# Substitutions in an antibody Fv directed at an FCP1 homology domain

The target was an FCP1 homology domain-containing protein from a marine sediment metagenome.

Target sequence: MSLPIFIDIDGTLTMTGGEPWGEPCPERLQRVRDLVAAGEEVVIWSGGGTAYARAFADKHGLEVMAVVGKPGLMVDDNPNLRPEQRLQTVLPEDFFHDC

Starting Fv, numbered sequentially along each chain: VH: EVQLQQSGPELVQPGASVKISCKTSGYTNDGYLVHWVKQSHGKSLEWIGGILFRFGQTSYKQSFKDKATLTVDKSSSTAYMELNSLTSEDSAVYYCATTNFDYWGQGTLVTVSA VL: DILLTQSPAILSVSPGERVSFSCRASQSIDDSLHWFQQRINGSPRLLIEYASNLASGIPSRFSGSGSGTDFTLTINSVESEDIADYYCQQGKGRPVTFGSGTKLEIK

In silico complex, binder last:
Amino acid sequence: MSLPIFIDIDGTLTMTGGEPWGEPCPERLQRVRDLVAAGEEVVIWSGGGTAYARAFADKHGLEVMAVVGKPGLMVDDNPNLRPEQRLQTVLPEDFFHDC
Amino acid sequence: EVQLQQSGPELVQPGASVKISCKTSGYTNDGYLVHWVKQSHGKSLEWIGGILFRFGQTSYKQSFKDKATLTVDKSSSTAYMELNSLTSEDSAVYYCATTNFDYWGQGTLVTVSA
Amino acid sequence: DILLTQSPAILSVSPGERVSFSCRASQSIDDSLHWFQQRINGSPRLLIEYASNLASGIPSRFSGSGSGTDFTLTINSVESEDIADYYCQQGKGRPVTFGSGTKLEIK
Repeated sequence: MSLPIFIDIDGTLTMTGGEPWGEPCPERLQRVRDLVAAGEEVVIWSGGGTAYARAFADKHGLEVMAVVGKPGLMVDDNPNLRPEQRLQTVLPEDFFHDC
Repeated sequence: EVQLQQSGPELVQPGASVKISCKTSGYTNDGYLVHWVKQSHGKSLEWIGGILFRFGQTSYKQSFKDKATLTVDKSSSTAYMELNSLTSEDSAVYYCATTNFDYWGQGTLVTVSA
Repeated sequence: DILLTQSPAILSVSPGERVSFSCRASQSIDDSLHWFQQRINGSPRLLIEYASNLASGIPSRFSGSGSGTDFTLTINSVESEDIADYYCQQGKGRPVTFGSGTKLEIK
């Protein structure tokens, strides 16, 4: 079973920090578009919040499943997820080969 | 519960290849990474590389890029590592582990005979 | 590569004593430092993740502290079952690296 892929902006789709963003990696943006075209459920998210993430996605034409801020509070009947349900977080270099 | 079951010990001759398996069970989705780690006798742990189970995408420590090949078979929930051109320096216990190193296989002893 | 330096190489203590293990990173790794126990003939076992978070099923006598480059694992009251090698590992960067380990001996 495949669940949505959450992809960060700063330091992941962009190579450096900056206001509002650092320079994007065009190859990584294209990988996102390719994943969506292949039917993958991709979500763009950021600790900078939903408006910040949406502005980035709009500027670069990223048409993904959702664009949201990273959660500040999660309400769940299972707050300490069982090991098989824990989020699997990888580094950008585990997922992308470019930049 | 998450479990990683590795294939049994291997005794091989120099110059041969060996393929070690790591069967994963207990995950509810395919969004995990499998790491491979080498431990030579009496020495510390050395990361070889990792493979994203969902996409088969690999990353390697530079010193292992020409030594190890990581693959997955999603239908059997099994990750593989192939070691080529074996020498005595490849004799070690090899572990697989999950994304956060919270689950480890039991280890596979590879002995390269002189 | 991020080098992890563990000290000392061997700790020899009596049951019930407090012990501390040191791990120093060659550059800042924030809190991305994890601790493992490996008993003889066993697989590594995660003890502490992200410097100070006790892993599931690990006794409360284990604790971790530090951030940046200097990290400490502490056992408040050593038990005979704690005889093992202890390793630190960083996940901040690639390649993943481990410290050289500290062997805990019980007198």

All structures and binding changes were computed, not measured, with each variant judged by a structure prediction model's score for its interface.

## Light-chain G93S

Light-chain Gly93, in CDR-L3, grazed target Leu91. With G93S, predicted binding was unchanged. Serine only brushed target Leu91 and Glu93, apparently too lightly to matter, and the starting design remained the baseline.

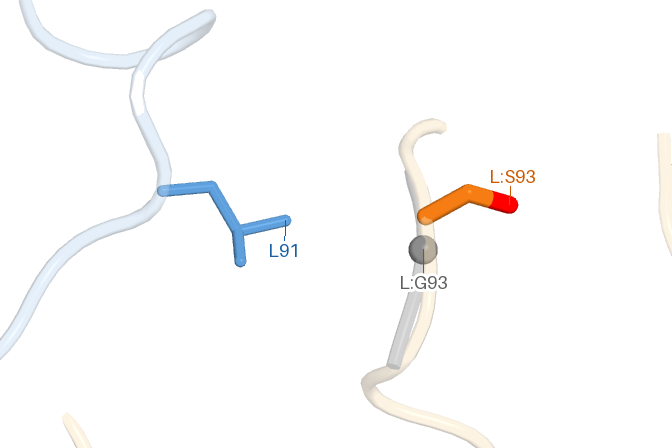
Light-chain G93S beside target Leu91, with the old side chain gray, the new one orange and the target blue. Only one of the repeated predictions is pictured each time, with dashes for its possible hydrogen bonds; some don't hold up in repeat predictions, and the text doesn't count them.

## Heavy-chain T28P and G31F, light-chain R94F

In CDR-H1, heavy-chain Thr28 hydrogen-bonded to the backbone of target Glu84, and Gly31 skimmed target Gln88. Light-chain Arg94 lay against target Leu91 and Glu93 and formed a salt bridge with Asp94.

The mutant was far inferior by the score and could not be placed reliably on the target. Losing the salt bridge may have contributed, but no substitution was tested alone.

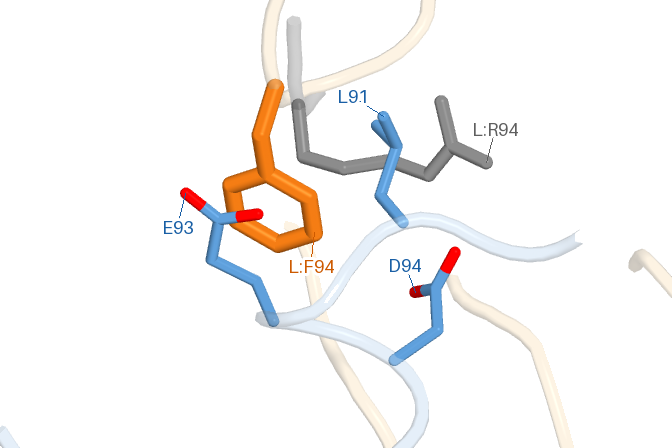
Light-chain R94F with target Leu91, Glu93 and Asp94.

## Heavy-chain S59H

Heavy-chain Ser59, in CDR-H2, sat at the fringe of target Glu93 and Asp94. S59H scored level with the baseline and was not kept. Histidine met target Glu93 and hydrogen-bonded to its backbone, but heavy-chain Thr58 lost its backbone bond to target His97, perhaps cancelling the gain.

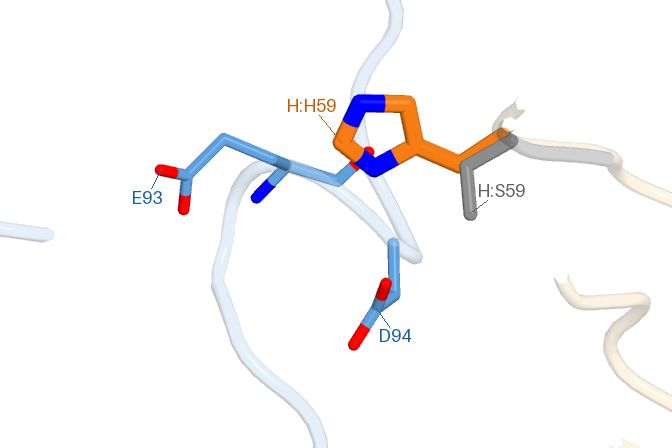
Heavy-chain S59H with target Glu93 and Asp94.

## Heavy-chain Y27W

Heavy-chain Tyr27, in CDR-H1, rested against target Glu84. Y27W left predicted binding unchanged and was set aside. Tryptophan only grazed Glu84, suggesting that close packing here mattered little.

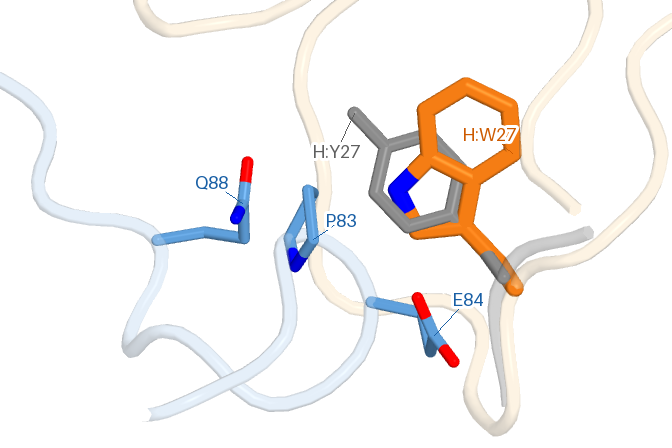
Heavy-chain Y27W with target Pro83, Glu84 and Gln88.

## Heavy-chain L33I, R54K and Q57I

Heavy-chain Leu33, in CDR-H1, nestled against target Val90 and Asp94. In CDR-H2, Arg54 touched target Ser2 and Ile5, bonded to the Leu3 backbone and paired with Glu40. Heavy-chain Gln57 hydrogen-bonded to target His97 and the Phe95 backbone.

Predicted binding was greatly reduced. No dependable arrangement of the complex emerged to show which contacts had failed.

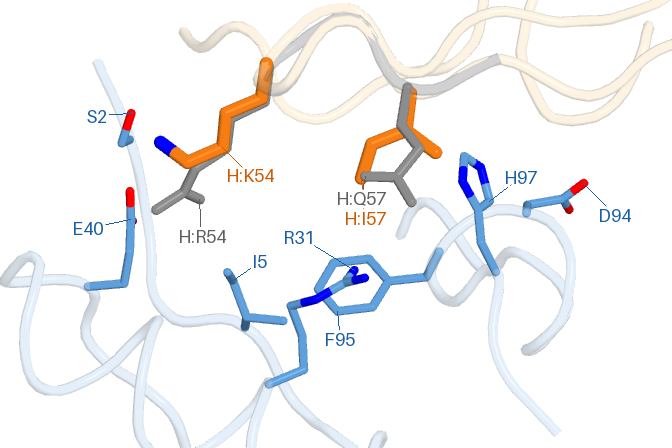
Heavy-chain R54K and Q57I laid onto the baseline pose, with target Ser2, Ile5, Glu40, Phe95 and His97.

## Heavy-chain L33I

L33I alone altered the heavy-chain leucine facing target Val90 and Asp94. This mutant was expected to be a much weaker binder, and its placement was uncertain. Isoleucine is similarly hydrophobic but branches nearer the backbone, so shape was probably decisive. This substitution could by itself account for the preceding result.

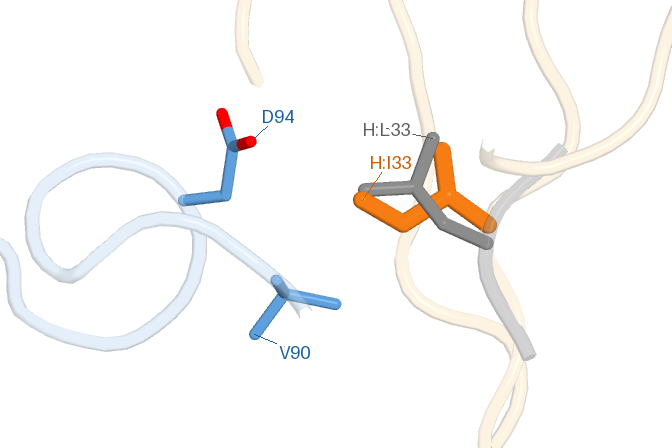
Heavy-chain L33I with target Val90 and Asp94.

## Heavy-chain L33E

L33E replaced the same leucine with glutamate. The mutant was far inferior by the score, with no trustworthy binding geometry. A carboxylate would presumably suit neither the target's nonpolar Val90 nor its acidic Asp94.

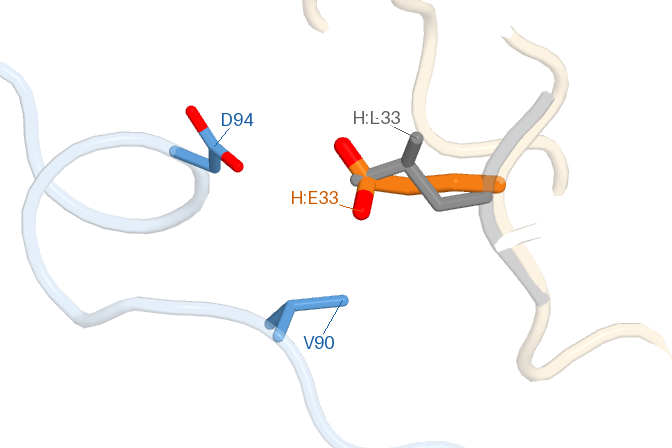
Heavy-chain L33E with target Val90 and Asp94.

## Light-chain G91I

Light-chain Gly91, in CDR-L3, made glancing contact with target Leu91. G91I improved predicted binding, and this mutant replaced the starting design as the baseline. Isoleucine's contact with Leu91 was also marginal, so the contacts did not explain the gain.

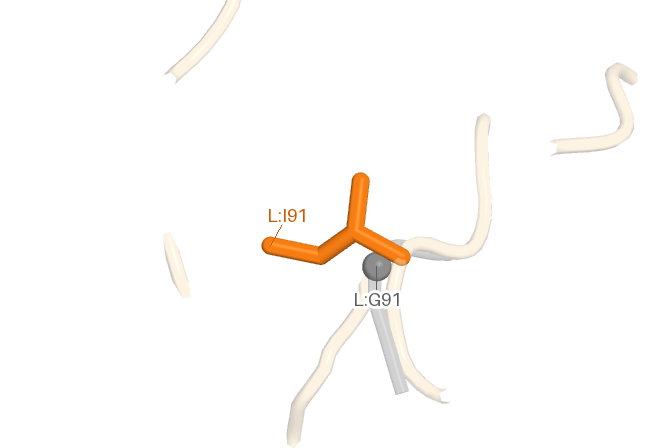
Light-chain G91I, with no target residue close enough to draw.

## Heavy-chain Q57F

In this baseline, heavy-chain Gln57 lay against target His97 and hydrogen-bonded to it. Q57F was superior by the score and was carried forward. The ring settled against target Arg31 and Phe95, where burying nonpolar surface probably outweighed the lost bond.

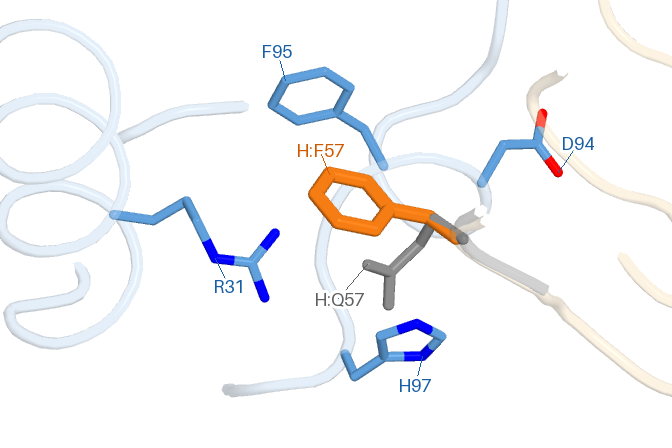
Heavy-chain Q57F with target Arg31, Asp94, Phe95 and His97.

## Heavy-chain T28W and G31Q, light-chain S56F

Heavy-chain Thr28 now only brushed target Met1, and heavy-chain Gly31 skimmed target Gln88. Light-chain Ser56, in CDR-L2, had no consistent partner.

Expected to be a stronger binder, the mutant became the baseline. Heavy-chain Gln31 touched target Ser2 and Leu3 and hydrogen-bonded to the Leu3 backbone, whereas heavy-chain Trp28 found no lasting contact. Light-chain Phe56 covered target Arg82 and Pro83, and heavy-chain Tyr103 also reached that proline. Together these gains seemingly outweighed contacts that heavy-chain Asn29 and Asp30 lost with the target's N-terminus.

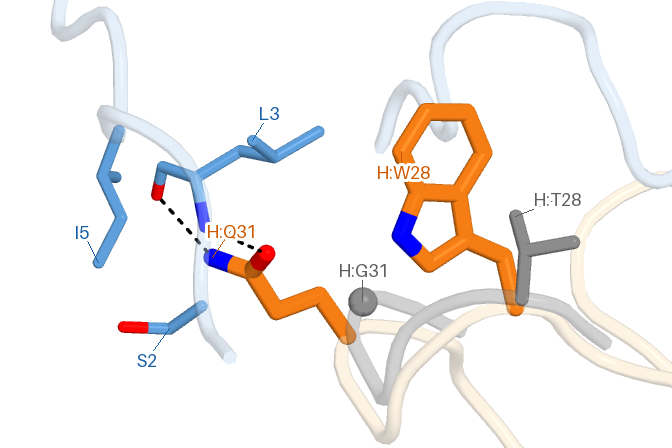
Heavy-chain G31Q and T28W with target Ser2, Leu3 and Ile5.

## Heavy-chain Y27I and R54Y, light-chain G93K

Heavy-chain Tyr27 leaned on target Glu84, heavy-chain Arg54 formed a salt bridge with target Glu40, and light-chain Gly93 grazed target Leu91.

Predicted binding was reduced, so the baseline stood. Heavy-chain Tyr54 touched target Ser2 and hydrogen-bonded to Glu40, while the other new residues made only faint contact. Trading a charge pair for a neutral bond was a plausible cost, though not an isolated one.

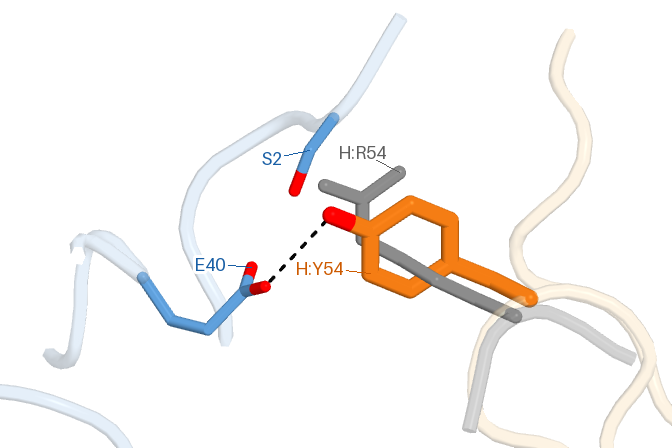
Heavy-chain R54Y with target Ser2 and Glu40.

## Heavy-chain N29V, Q31W and D102F

Heavy-chain Asn29 skimmed target Met1 and Leu3, and heavy-chain Gln31 engaged target Ser2 and Leu3. Asp102, in CDR-H3, adjoined target Pro83.

The mutant was comparable by the score and was not adopted. On the heavy chain, Val29 had no steady partner, Trp31 lay against target Leu3 and Ile5, and Phe102 touched target Pro83 while Tyr103 lost that contact. New nonpolar packing may have offset the missing hydrogen bond at position 31.

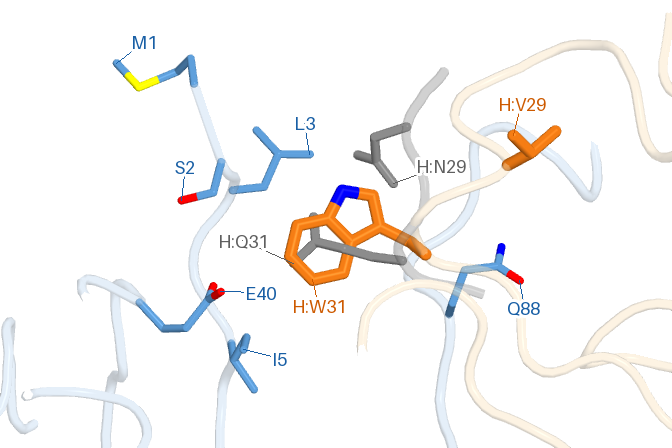
Heavy-chain Q31W and N29V with target Met1, Ser2, Leu3 and Ile5.

## Heavy-chain Y27N, F55L and D102Y

Heavy-chain Tyr27 and Asp102 contacted target Glu84 and Pro83, respectively. Phe55, in CDR-H2, sat among target Ile5, Leu35, Glu40 and Phe95.

Predicted binding was improved, and all three substitutions were kept. On the heavy chain, Asn27 grazed target Glu84, Tyr102 stayed on target Pro83, and Leu55 retained every partner except target Ile5. Heavy-chain Phe57 gained target Leu35, while heavy-chain Gln31 exchanged packing against target Leu3 for a hydrogen bond to Ser2. The smaller leucine may have made room for the neighboring ring, but individual credit could not be assigned.

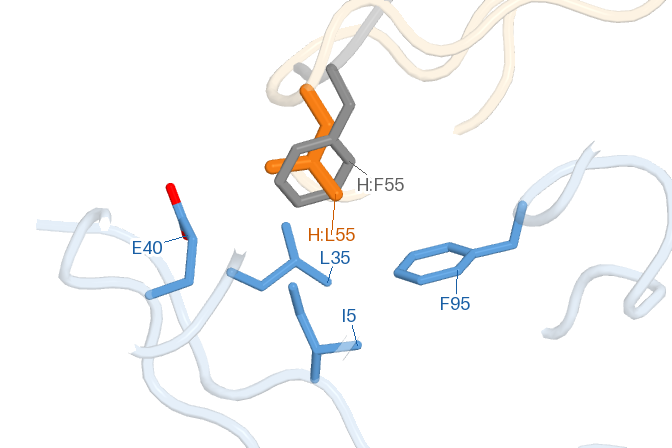
Heavy-chain F55L with target Ile5, Leu35, Glu40 and Phe95.

## Heavy-chain Q31I

Heavy-chain Gln31 hydrogen-bonded to target Ser2 and the Leu3 backbone. Q31I was inferior by the score and was dropped. Isoleucine made no persistent contact, and heavy-chain Trp28 lost its packing with target Gln85, as heavy-chain Thr99 lost its bond to target Gln88. Isoleucine apparently supplied neither glutamine's bonds nor tryptophan's compensating reach.

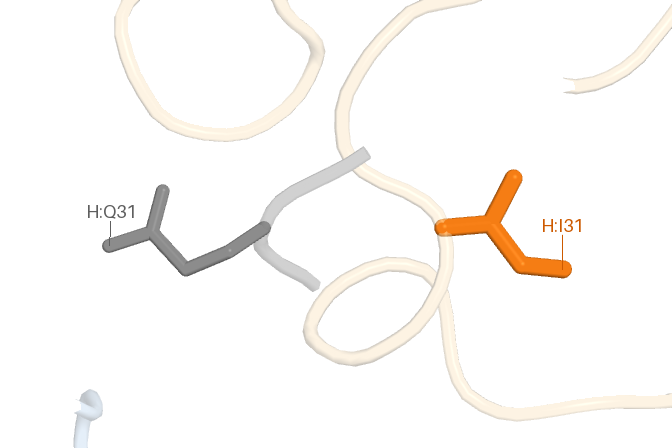
Heavy-chain Q31I, with the old binder laid onto the new pose and no target residue close enough to draw.

## Heavy-chain N29W, T58Q and T99L

Heavy-chain Asn29 rested on target Leu3, and the backbone of heavy-chain Thr58 bonded to target His97. Thr99, in CDR-H3, touched and hydrogen-bonded to target Gln88.

Predicted binding was sharply reduced. Heavy-chain Trp29 and Gln58 lacked stable contacts, and Leu99 met target Glu84 and Gln88 without a hydrogen bond. Heavy-chain Trp28 and Gln31 lost interactions, although Arg54 regained target Leu3 and Ile5. The combined loss of hydrogen bonds probably dominated, and the baseline stood.

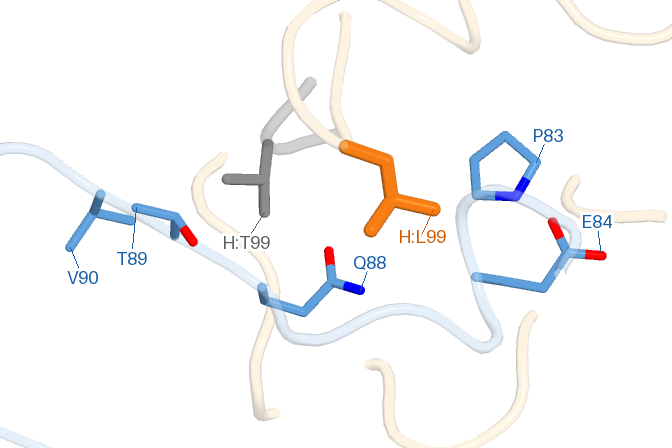
Heavy-chain T99L with target Glu84, Gln88 and their neighbors.

## Heavy-chain L33F, light-chain F56L and R94D

Heavy-chain Leu33 abutted target Val90 and Asp94, and light-chain Phe56 covered target Pro83. Light-chain Arg94 lay along target Leu91 and Glu93 and paired with Asp94.

The mutant was expected to be a far weaker binder and could not be positioned with confidence. Disturbing the sensitive leucine and facing target Asp94 with a like charge were both plausible causes.

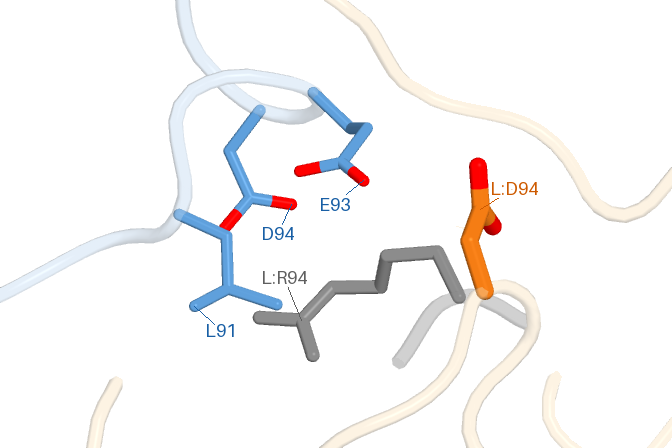
Light-chain R94D laid onto the baseline pose, with target Leu91, Glu93 and Asp94.

## The resulting design

The best design carried heavy-chain Y27N, T28W, G31Q, F55L, Q57F and D102Y with light-chain S56F and G91I. It was far superior to the start by the score, and its interface was confidently predicted.

Final sequence: VH: EVQLQQSGPELVQPGASVKISCKTSGNWNDQYLVHWVKQSHGKSLEWIGGILFRLGFTSYKQSFKDKATLTVDKSSSTAYMELNSLTSEDSAVYYCATTNFYYWGQGTLVTVSA VL: DILLTQSPAILSVSPGERVSFSCRASQSIDDSLHWFQQRINGSPRLLIEYASNLAFGIPSRFSGSGSGTDFTLTINSVESEDIADYYCQQIKGRPVTFGSGTKLEIK

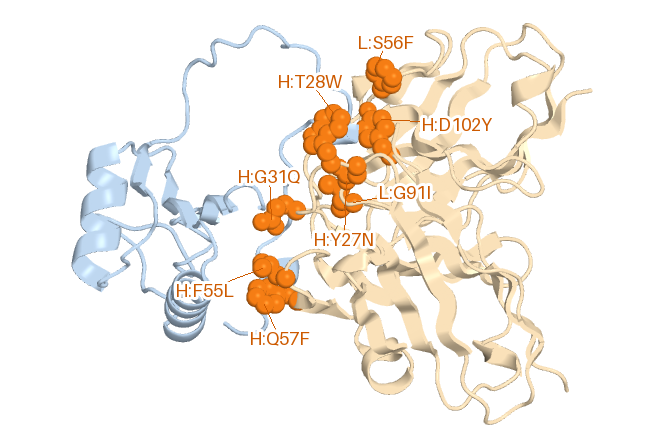
The final complex, with the target pale blue, the binder pale orange and side chains differing from the start as orange spheres.

## What the predictions favored

The clearest preference was for leucine at heavy-chain 33, against target Val90 and Asp94. The target's Arg31, Leu35 and Phe95 patch favored phenylalanine at heavy-chain 57, with a hydrophobic neighbor at 55. Isoleucine was preferred to glycine at light-chain 91, for unexplained reasons.

Less directly, the predictions favored aromatic rings around target Pro83, from light-chain 56 and heavy-chain 102 and 103. They also supported arginines at heavy-chain 54 and light-chain 94, opposite target Glu40 and Asp94, and hydrogen-bonding side chains at heavy-chain 31 and 99, facing the target's N-terminus and Gln88.

They argued against isoleucine or glutamate at heavy-chain 33, isoleucine at heavy-chain 31, and combinations that replaced either arginine.